The binder covered a broad patch of an actinomycete protein from the polyketide cyclase / dehydrase and lipid transport family. The surface combined exposed helices, scattered charges and loops bearing methionine and phenylalanine. Against it sat an antibody Fv, with its VH and VL each numbered sequentially.

Target: MPLVVRTISLPVPAARAWDLIGDFAAVDRWMPGIDRLELRGGPPGTPEVERVVHSGGMEFVERLVAVDDAAMRMVYSMPDPPFPIAGHQATLAVTADPGGGCTVSWSARFEADDGVVEAVDEQMGTGAFQVGLDALAKWFDRAGRTS

Starting design: VH: QVQLQQSGPGLVKPSGTLSLTCAVSGASDGERISISWVRQSPGRGLEWIGGIDTNGFDIYSPSLKSRVTMSVDQPKNQFSLHLTSVTAADTAVYYCARGEGGSEYWGQGTLVTVSS VL: DIQLTQSPSSLSVSVGDRVTITCRASQAILYFFAWYQQKPGKAPKLLLYAKNKSQSGVPSRFSGSGSGTDFTLTISSLQPEDFATYYCQHNFIEAFFGGGTKVEIK

This is the structural model for those sequences.
């Protein structure tokens, strides 16, 4: 029911953004705030593989639900979230923009009590999704200058 | 075994740039390291300045964002803080710190005085 | 960003007293919350993280509780080495400290 969404426009082709963020197993290459990352439960990049994201003294177990490289879209879930939420499903997607750039969208749906929803939007939406998307913009700006 | 050693000048002129370095030892080769910078002035509490990791991902306090930058020399595990356009209000003890659930390891602290 | 308000700003207590320090956040905090102890001339020392997890070597008399916007550090029986200033912190990606609570000998 609740939906948290953040987006950013990048001045690079969609496929170039997807080459970086479409690798579920390598989220720590571009996402800040990850202290450690571990993989379990299968080959990297295949559905049902899990990444154990250690951040801020918390563990976030995320399970890959689907990846579609042609659509540049990935869906993952937290089967046992450390937050008081249920039914969590997140989507990371890249869409080509008219004129040659792209838009990256990072979103999540979940069930939570009303008082929790605003805290989840602030901490997940602002503190994680927006921070990560801003870091992508910096990554591509730095890569453009050095490549 | 992890140790954080700070270095940098303790006196900076108004309008100048404060520059500090934090060297991390006791870490394994290729280990990902995240460093926070924190300051404390007389009569004020602790103030988080920002953080950076070995991949160069940096995040800054909203109140200082326009004046602060951080960098890392990954081969040496050396982390640098730069704060521009300093005034007397920037006089403080500056710390670098490291930890996962909070700042478990701290540098020794560097008193930086902004004075003519 | 989240603002943290600690209370009281200071208190005078005796060895053996039960001490309670509160920290109120401007917005609800789920789990990314820490407490620090600082003695004069020293760097802060991490006591508790992720709301109520104890850092290694922290005595069991220190405990954390609370949820939503209201958080409490409790020292069940104050010891002579516990006279210090205590800080709360929200620490997810960005970090913010409370203003501190000075615990002084009565």
């Amino acid at each position: 029911m609740p939906l948290v969404v953040r987006t950013i426009s990048l001045p690079v082709p969609a496929a170039r953004a997807w080459d970086l963020i479409g690798d579920f197993a390598a989220v720590d290459r571009w996402m800040p705030g990850i202290d450690r990352l571990e993989l379990r439960g299968g080959p990297p990049g295949t559905p049902e593989v899990e990444r154990v994201v250690h951040s801020g003294g918390m563990e976030f177990v995320e399970r890959l639900v689907a990846v579609d490289d042609a659509a540049m879209r990935m869906v993952y879930s937290m089967p046992d979230p450390p937050f008081p939420i249920a039914g969590h499903q997140a989507t990371l997607a890249v869409t080509a923009d008219p004129g040659g750039g792209c838009t990256v969208s990072w979103s999540a749906r979940f069930e939570a009590d009303d008082g929790v929803v605003e805290a989840v939007d602030e901490q997940m939406g602002t503190g994680a999704f927006q921070v990560g998307l801003d870091a992508l913009a910096k990554w591509f700006d730095r890569a453009g200058r050095t490549s | 075994q992890v140790q954080l050693q700070q270095s940098g000048p303790g006196l900076v002129k108004p309008s100048g740039t404060l520059s500090l370095t934090c060297a991390v030892s006791g870490a394994s080769d290729g280990e990902r390291i995240s460093i926070s910078w924190v300051r404390q002035s007389p009569g004020r509490g602790l103030e988080w300045i920002g953080g950076i990791d070995t991949n160069g991902f940096d995040i800054y306090s909203p109140s200082l964002k326009s004046r602060v930058t951080m960098s890392v020399d990954q081969p040496k595990n050396q982390f640098s803080l730069h704060l521009t356009s300093v005034t007397a209000a920037d006089t403080a003890v500056y710390y670098c710190a490291r930890g996962e659930g909070g700042s478990e390891y701290w540098g020794q602290g560097t008193l930086v005085t902004v004075s003519s | 960003d989240i603002q943290l308000t600690q209370s009281p700003s200071s208190l005078s207590v005796s060895v053996g007293d039960r001490v309670t320090i509160t920290c109120r956040a401007s917005q609800a905090i789920l789990y990314f919350f820490a407490w620090y102890q600082q003695k004069p001339g020293k760097a802060p020392k991490l006591l508790l993280y992720a709301k109520n997890k104890s850092q290694s070597g922290v005595p069991s008399r220190f405990s954390g509780s609370g949820s939503g916007t209201d958080f409490t550090l409790t020292i069940s029986s104050l010891q002579p080495e516990d006279f210090a200033t205590y800080y709360c912190q929200h620490n997810f990606i960005e970090a913010f400290f409370g203003g501190g609570t000075k615990v002084e000998i009565k």

All structures and outcomes here came from computer predictions, and none was measured at the bench. Each step mutated the current lead, initially the starting design, and mutations were carried forward only when they produced a new lead.

## Step 1: VH G56E and F57Y

The backbone of VH G56 hydrogen-bonded to target R142, while VH F57 lay against target residues R29 to P32. With G56E and F57Y, the design was expected to be a stronger binder and became the current lead. Y57 touched target P32, A135 and K138, and E56 grazed K138, R142 and R145. An acid may have suited that basic patch, though neither mutation was tested alone.

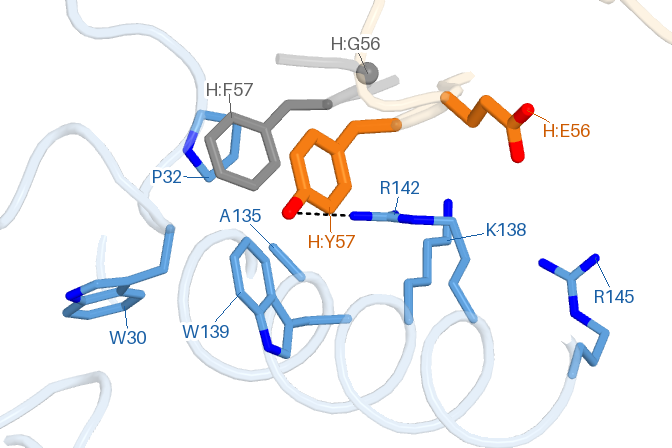
VH G56E and F57Y, with old side chains in gray, new in orange, and target residues including P32, K138 and R142 in blue. Throughout, dashed lines are the polar contacts of just the one model drawn; the text follows the consensus of the predictions, so the two can differ.

## Step 2: VL F32Y

F32Y added a hydroxyl to a VL ring resting on target G56. Predicted binding was about the same, so the lead stood. Tyrosine also reached target M58, but its hydroxyl found no evident partner.

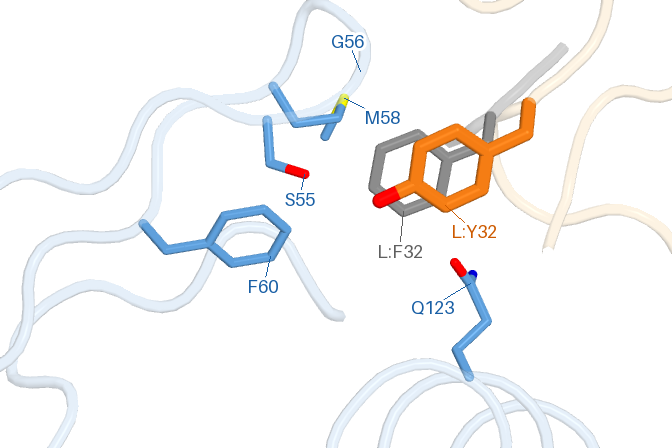
VL F32Y beside target G56, M58 and F60.

## Step 3: VL F92N

VL F92 leaned on target Q123 and G127 before F92N made it smaller and polar. The result was expected to be a much stronger binder and took over as lead. N92 still touched Q123 and hydrogen-bonded to both the side chain and backbone of target E122. This stretch of helix apparently suited a compact amide better than a greasy ring.

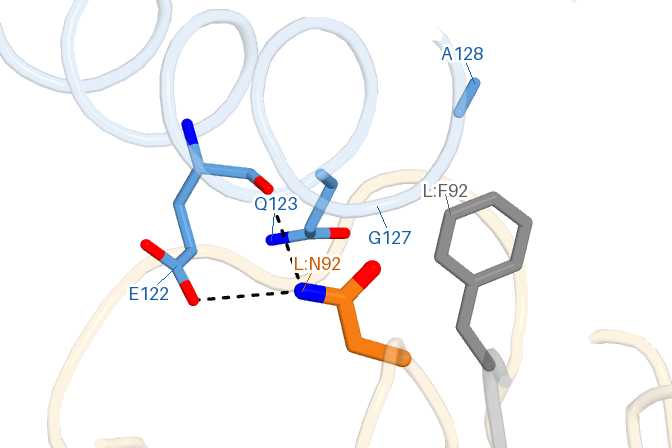
VL F92N beside target E122, Q123 and G127.

## Step 4: VH R32Y

R32Y replaced a VH arginine that touched target P32 and hydrogen-bonded to the backbone of R29 and M31. Expected binding hardly moved, and the lead stayed. Tyrosine bonded to the backbone of target G33 instead, perhaps an even trade.

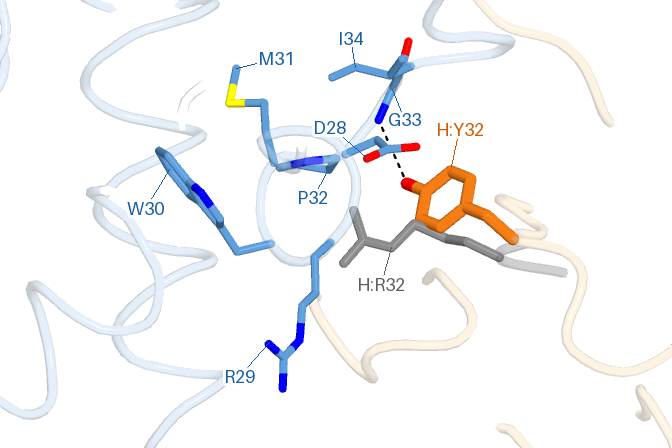
VH R32Y near target R29, M31, P32 and G33.

## Step 5: VH R32Y and VL N92F

VH R32Y again removed the arginine beside target P32, while VL N92F removed the amide bonded to target E122. This pair was expected to be a far weaker binder and was dropped. Y32 touched target P32 and G33, and F92 met Q123, G127 and A128 without hydrogen bonds. Since R32Y alone had been neutral, losing the asparagine was the likely cause.

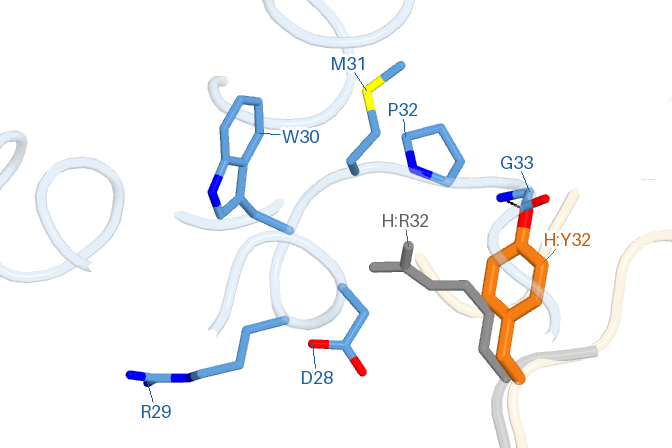
VH R32Y near target P32 and G33.

## Step 6: VL Y31L and H90N

VL Y31 contacted target M58, F60, F83 and Q123, also bonding to the Q123 backbone, and VL H90 touched Q123. Y31L with H90N left predicted binding much as it was, and neither was kept. Leucine sat against target F60, P82, F83 and Q123, while N90 made no lasting contact. Another nonpolar side chain seemed adequate for this patch.

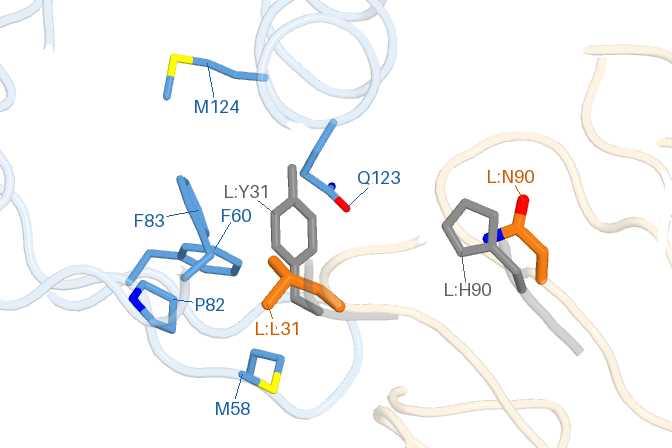
VL Y31L and H90N with target F60, F83 and Q123.

## Step 7: VL A50Q and I93V

A50Q enlarged a VL residue touching target G57 and M58, and I93V trimmed one touching T126 and G127. The variant was expected to be neither a stronger nor a weaker binder, leaving the lead in place. Q50 retained M58 and V93 retained T126, suggesting that the lost glycine contacts mattered little.

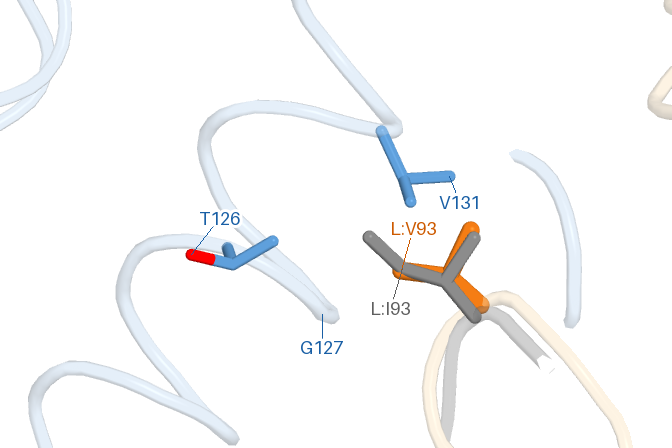
VL I93V beside target T126, G127 and V131.

## Step 8: VH N55Q and Y57F

VH N55 hydrogen-bonded to target R142, and VH Y57 lay along V131, D134 and A135. N55Q and the reversion Y57F gave a new lead, expected to be a stronger binder. Q55 bonded to the backbone of target R29, while F57 kept the helix contacts and added P32. The amide's longer reach, the ring's more nonpolar character, or both may have helped.

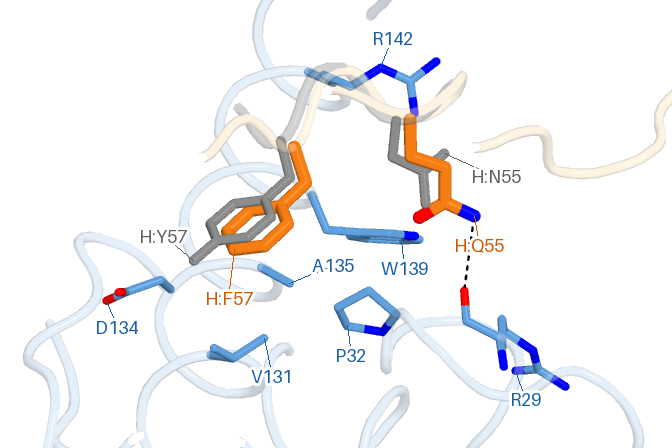
VH N55Q and Y57F among target R29, P32, A135 and R142.

## Step 9: VH T54N and VL N92A

VH T54 only brushed target R142, whereas VL N92 now rested on target Q123 and bonded to its backbone. A much weaker binder was expected from T54N and N92A, so both were discarded. Neither new residue held a steady contact. Alanine's inability to replace the amide's hydrogen bond was a plausible cause, although T54N may have contributed.

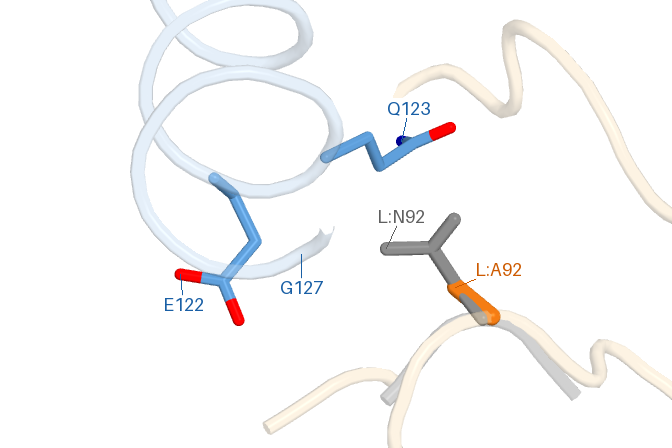
VL N92A near target E122, Q123 and G127.

## Step 10: VL Q27R and N92Y

Q27R and N92Y replaced two VL amides that hydrogen-bonded to target Q123, with Q27 also touching A119 and E122. Predicted binding fell sharply, and the lead held. R27 formed a salt bridge with E122 and Y92 lay on Q123 and G127, but VL Y31 and H90 lost their packing against Q123. A ring at 92 again looked unsuitable, though its effect was not isolated here.

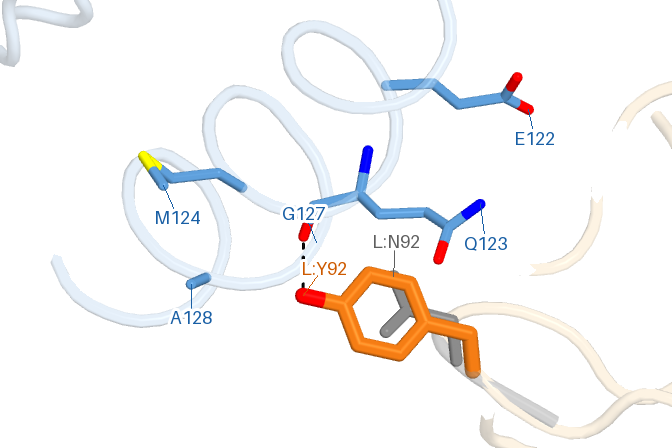
VL N92Y beside target E122, Q123 and G127.

## Step 11: VL Q27D

Q27D put a short acid in place of the VL glutamine contacting target A119, E122 and Q123. It was expected to be a comparable binder and was not adopted. D27 had no stable contact, while VL N92 regained hydrogen bonds to E122, possibly compensating.

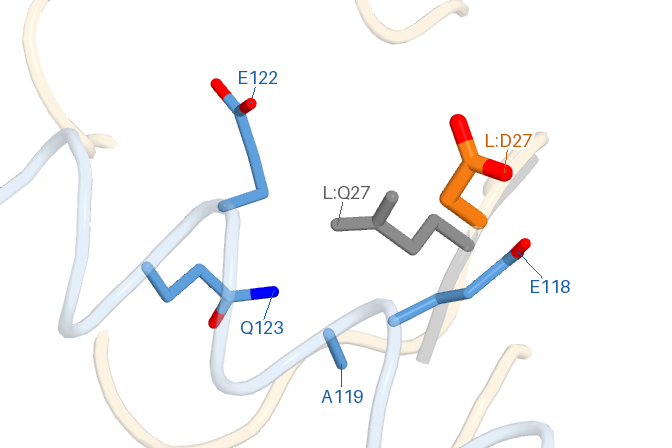
VL Q27D near target A119, E122 and Q123.

## Step 12: VH F57I and VL Y31W

VH F57 spanned target P32, V131, D134 and A135, and VL Y31 covered target M58, F60, F83 and Q123. With F57I and Y31W, the design was expected to be a weaker binder and was set aside. I57 touched only A135 and K138, while W31 added target M124 but lost the hydrogen bond to Q123. Isoleucine may have bridged the surface less well, or tryptophan may have been too bulky.

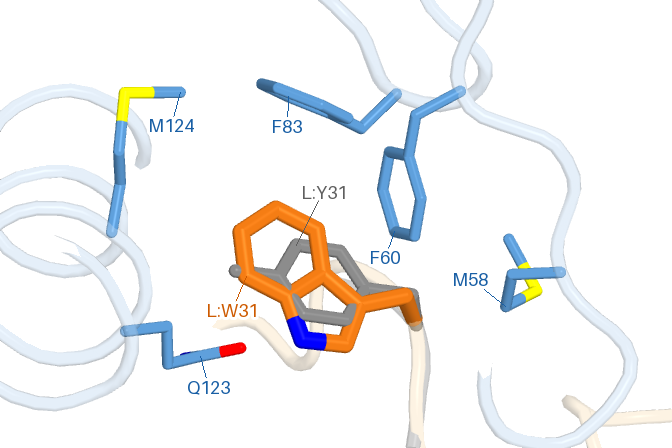
VL Y31W against target M58, F60, F83 and M124.

## Step 13: VH E100L and VL I29L

VH E100 sat against target D35 despite their like charges, and VL I29 scarcely reached target Q123. E100L with I29L was expected to be a far weaker binder, and the lead remained. L100 merely grazed target G33, and L29 stayed marginal. Elsewhere, VH E56 and F57 lost contact with target R142 and D134, respectively. A shifted fit may have outweighed any relief from repulsion, but neither mutation could be singled out.

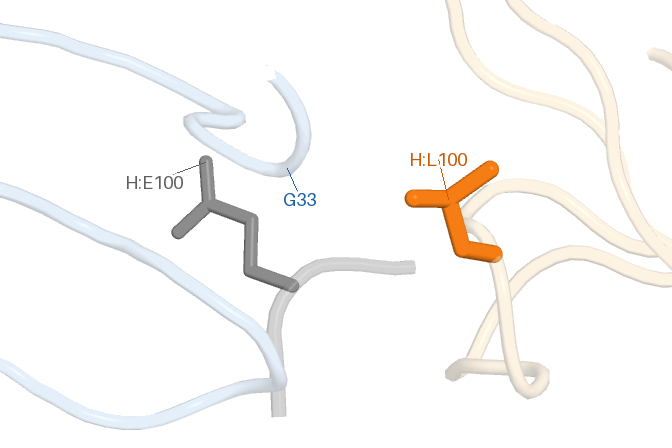
VH E100L near target G33, with the old binder laid onto the new pose.

## Step 14: VL Y31G

Y31G removed the VL ring covering target M58, F60, F83 and Q123. Predicted affinity was essentially unchanged, so the lead kept tyrosine. Glycine only skimmed M58 and Q123, but VH Q55 gained contact with target W139 and VH E100 formed a salt bridge with target R36. Those distant gains may have offset the loss.

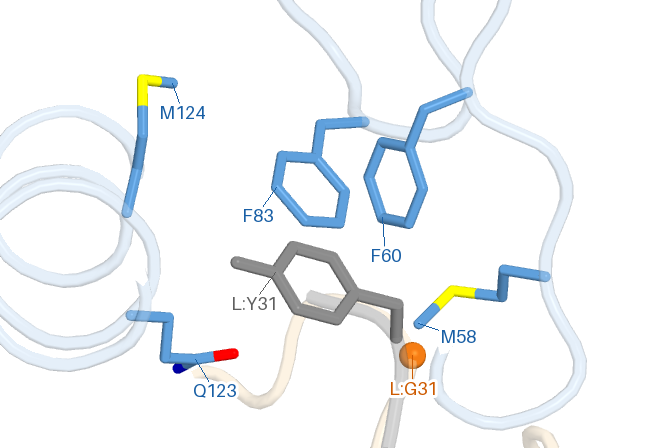
VL Y31G with target M58, F60, F83 and Q123.

## Step 15: VL I29V and L30I

VL I29 lay at the fringe of target Q123, while VL L30 nestled among F83, A119, V120 and Q123. I29V and L30I were expected to give a similar binder and were not retained. V29 remained peripheral, and I30 preserved leucine's contacts, including its backbone hydrogen bond to Q123, which probably explained the tolerance.

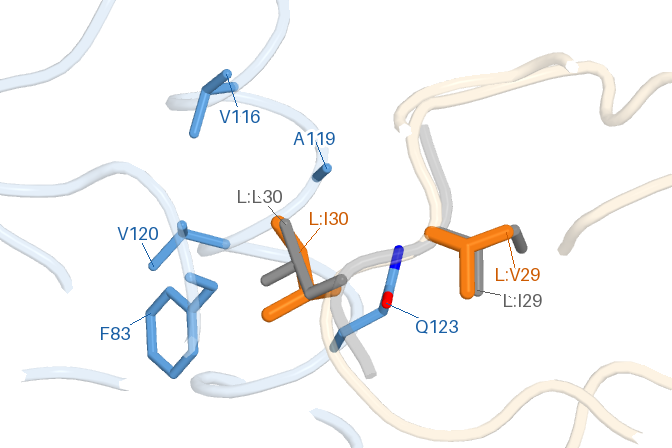
VL I29V and L30I beside target F83, A119, V120 and Q123.

## Step 16: VH R32F and VL I29W

VH R32 rested on target P32, and VL I29 had only a glancing contact with target Q123. After R32F and I29W, a much weaker binder was expected, and the pair was rejected. The complex could not be modelled with confidence, so contacts offered no explanation.

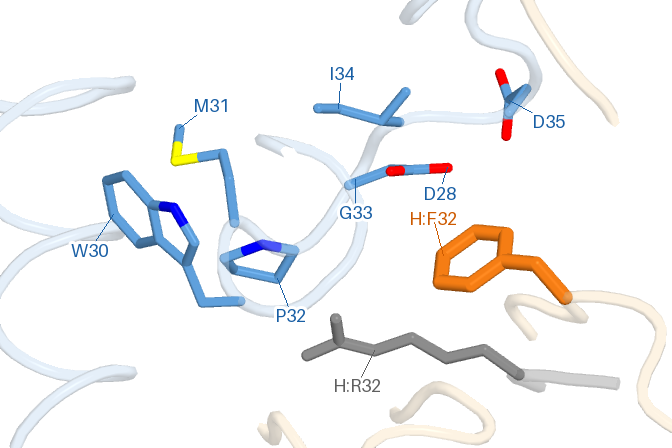
VH R32F with target M31, P32 and G33.

## Step 17: VL A50H

A50H introduced a ring where VL alanine touched target G57 and M58. The variant was expected to be a weaker binder and did not replace the lead. Histidine kept only M58. The tolerated glutamine had done the same, so the ring's rigid shape was a likelier problem than losing G57.

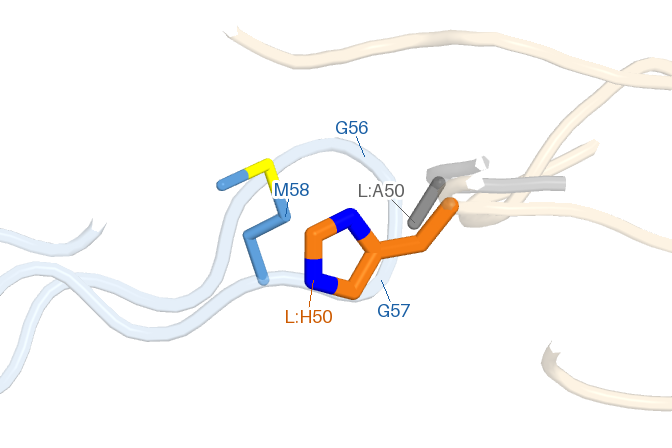
VL A50H beside target G56, G57 and M58.

## What the predictions favored

The best design was the lead from step 8, carrying VH N55Q, VH G56E and VL F92N. It had a confidently modelled interface and was expected to be a much stronger binder than the start.

Final design: VH: QVQLQQSGPGLVKPSGTLSLTCAVSGASDGERISISWVRQSPGRGLEWIGGIDTQEFDIYSPSLKSRVTMSVDQPKNQFSLHLTSVTAADTAVYYCARGEGGSEYWGQGTLVTVSS VL: DIQLTQSPSSLSVSVGDRVTITCRASQAILYFFAWYQQKPGKAPKLLLYAKNKSQSGVPSRFSGSGSGTDFTLTISSLQPEDFATYYCQHNNIEAFFGGGTKVEIK

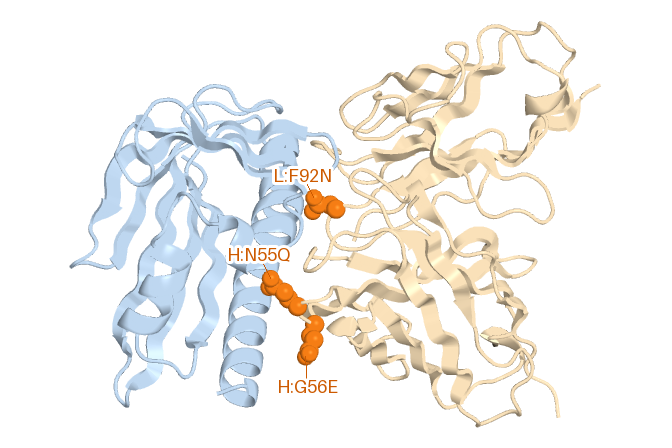
The final complex, with the target in pale blue, the binder in pale orange and side chains that differ from the start as orange spheres.

The clearest preference was for asparagine at VL 92, a small amide able to hydrogen-bond to the target helix at E122 and Q123. Nearby, leucine or isoleucine at VL 30 covered target F83 and V120. On VH, the predictions favored a combination of Q55 reaching the target R29 backbone, acidic E56 beside target R142 and R145, and aromatic F57 spanning target P32 and the helix around A135.

VL 27 and 31 were forgiving despite their contacts. The predictions argued against a ring at VL 92 and histidine at VL 50. Alanine at VL 92, isoleucine at VH 57, leucine at VH 100, and VH F32 together with VL W29 also looked best avoided, though that evidence came only from paired mutations.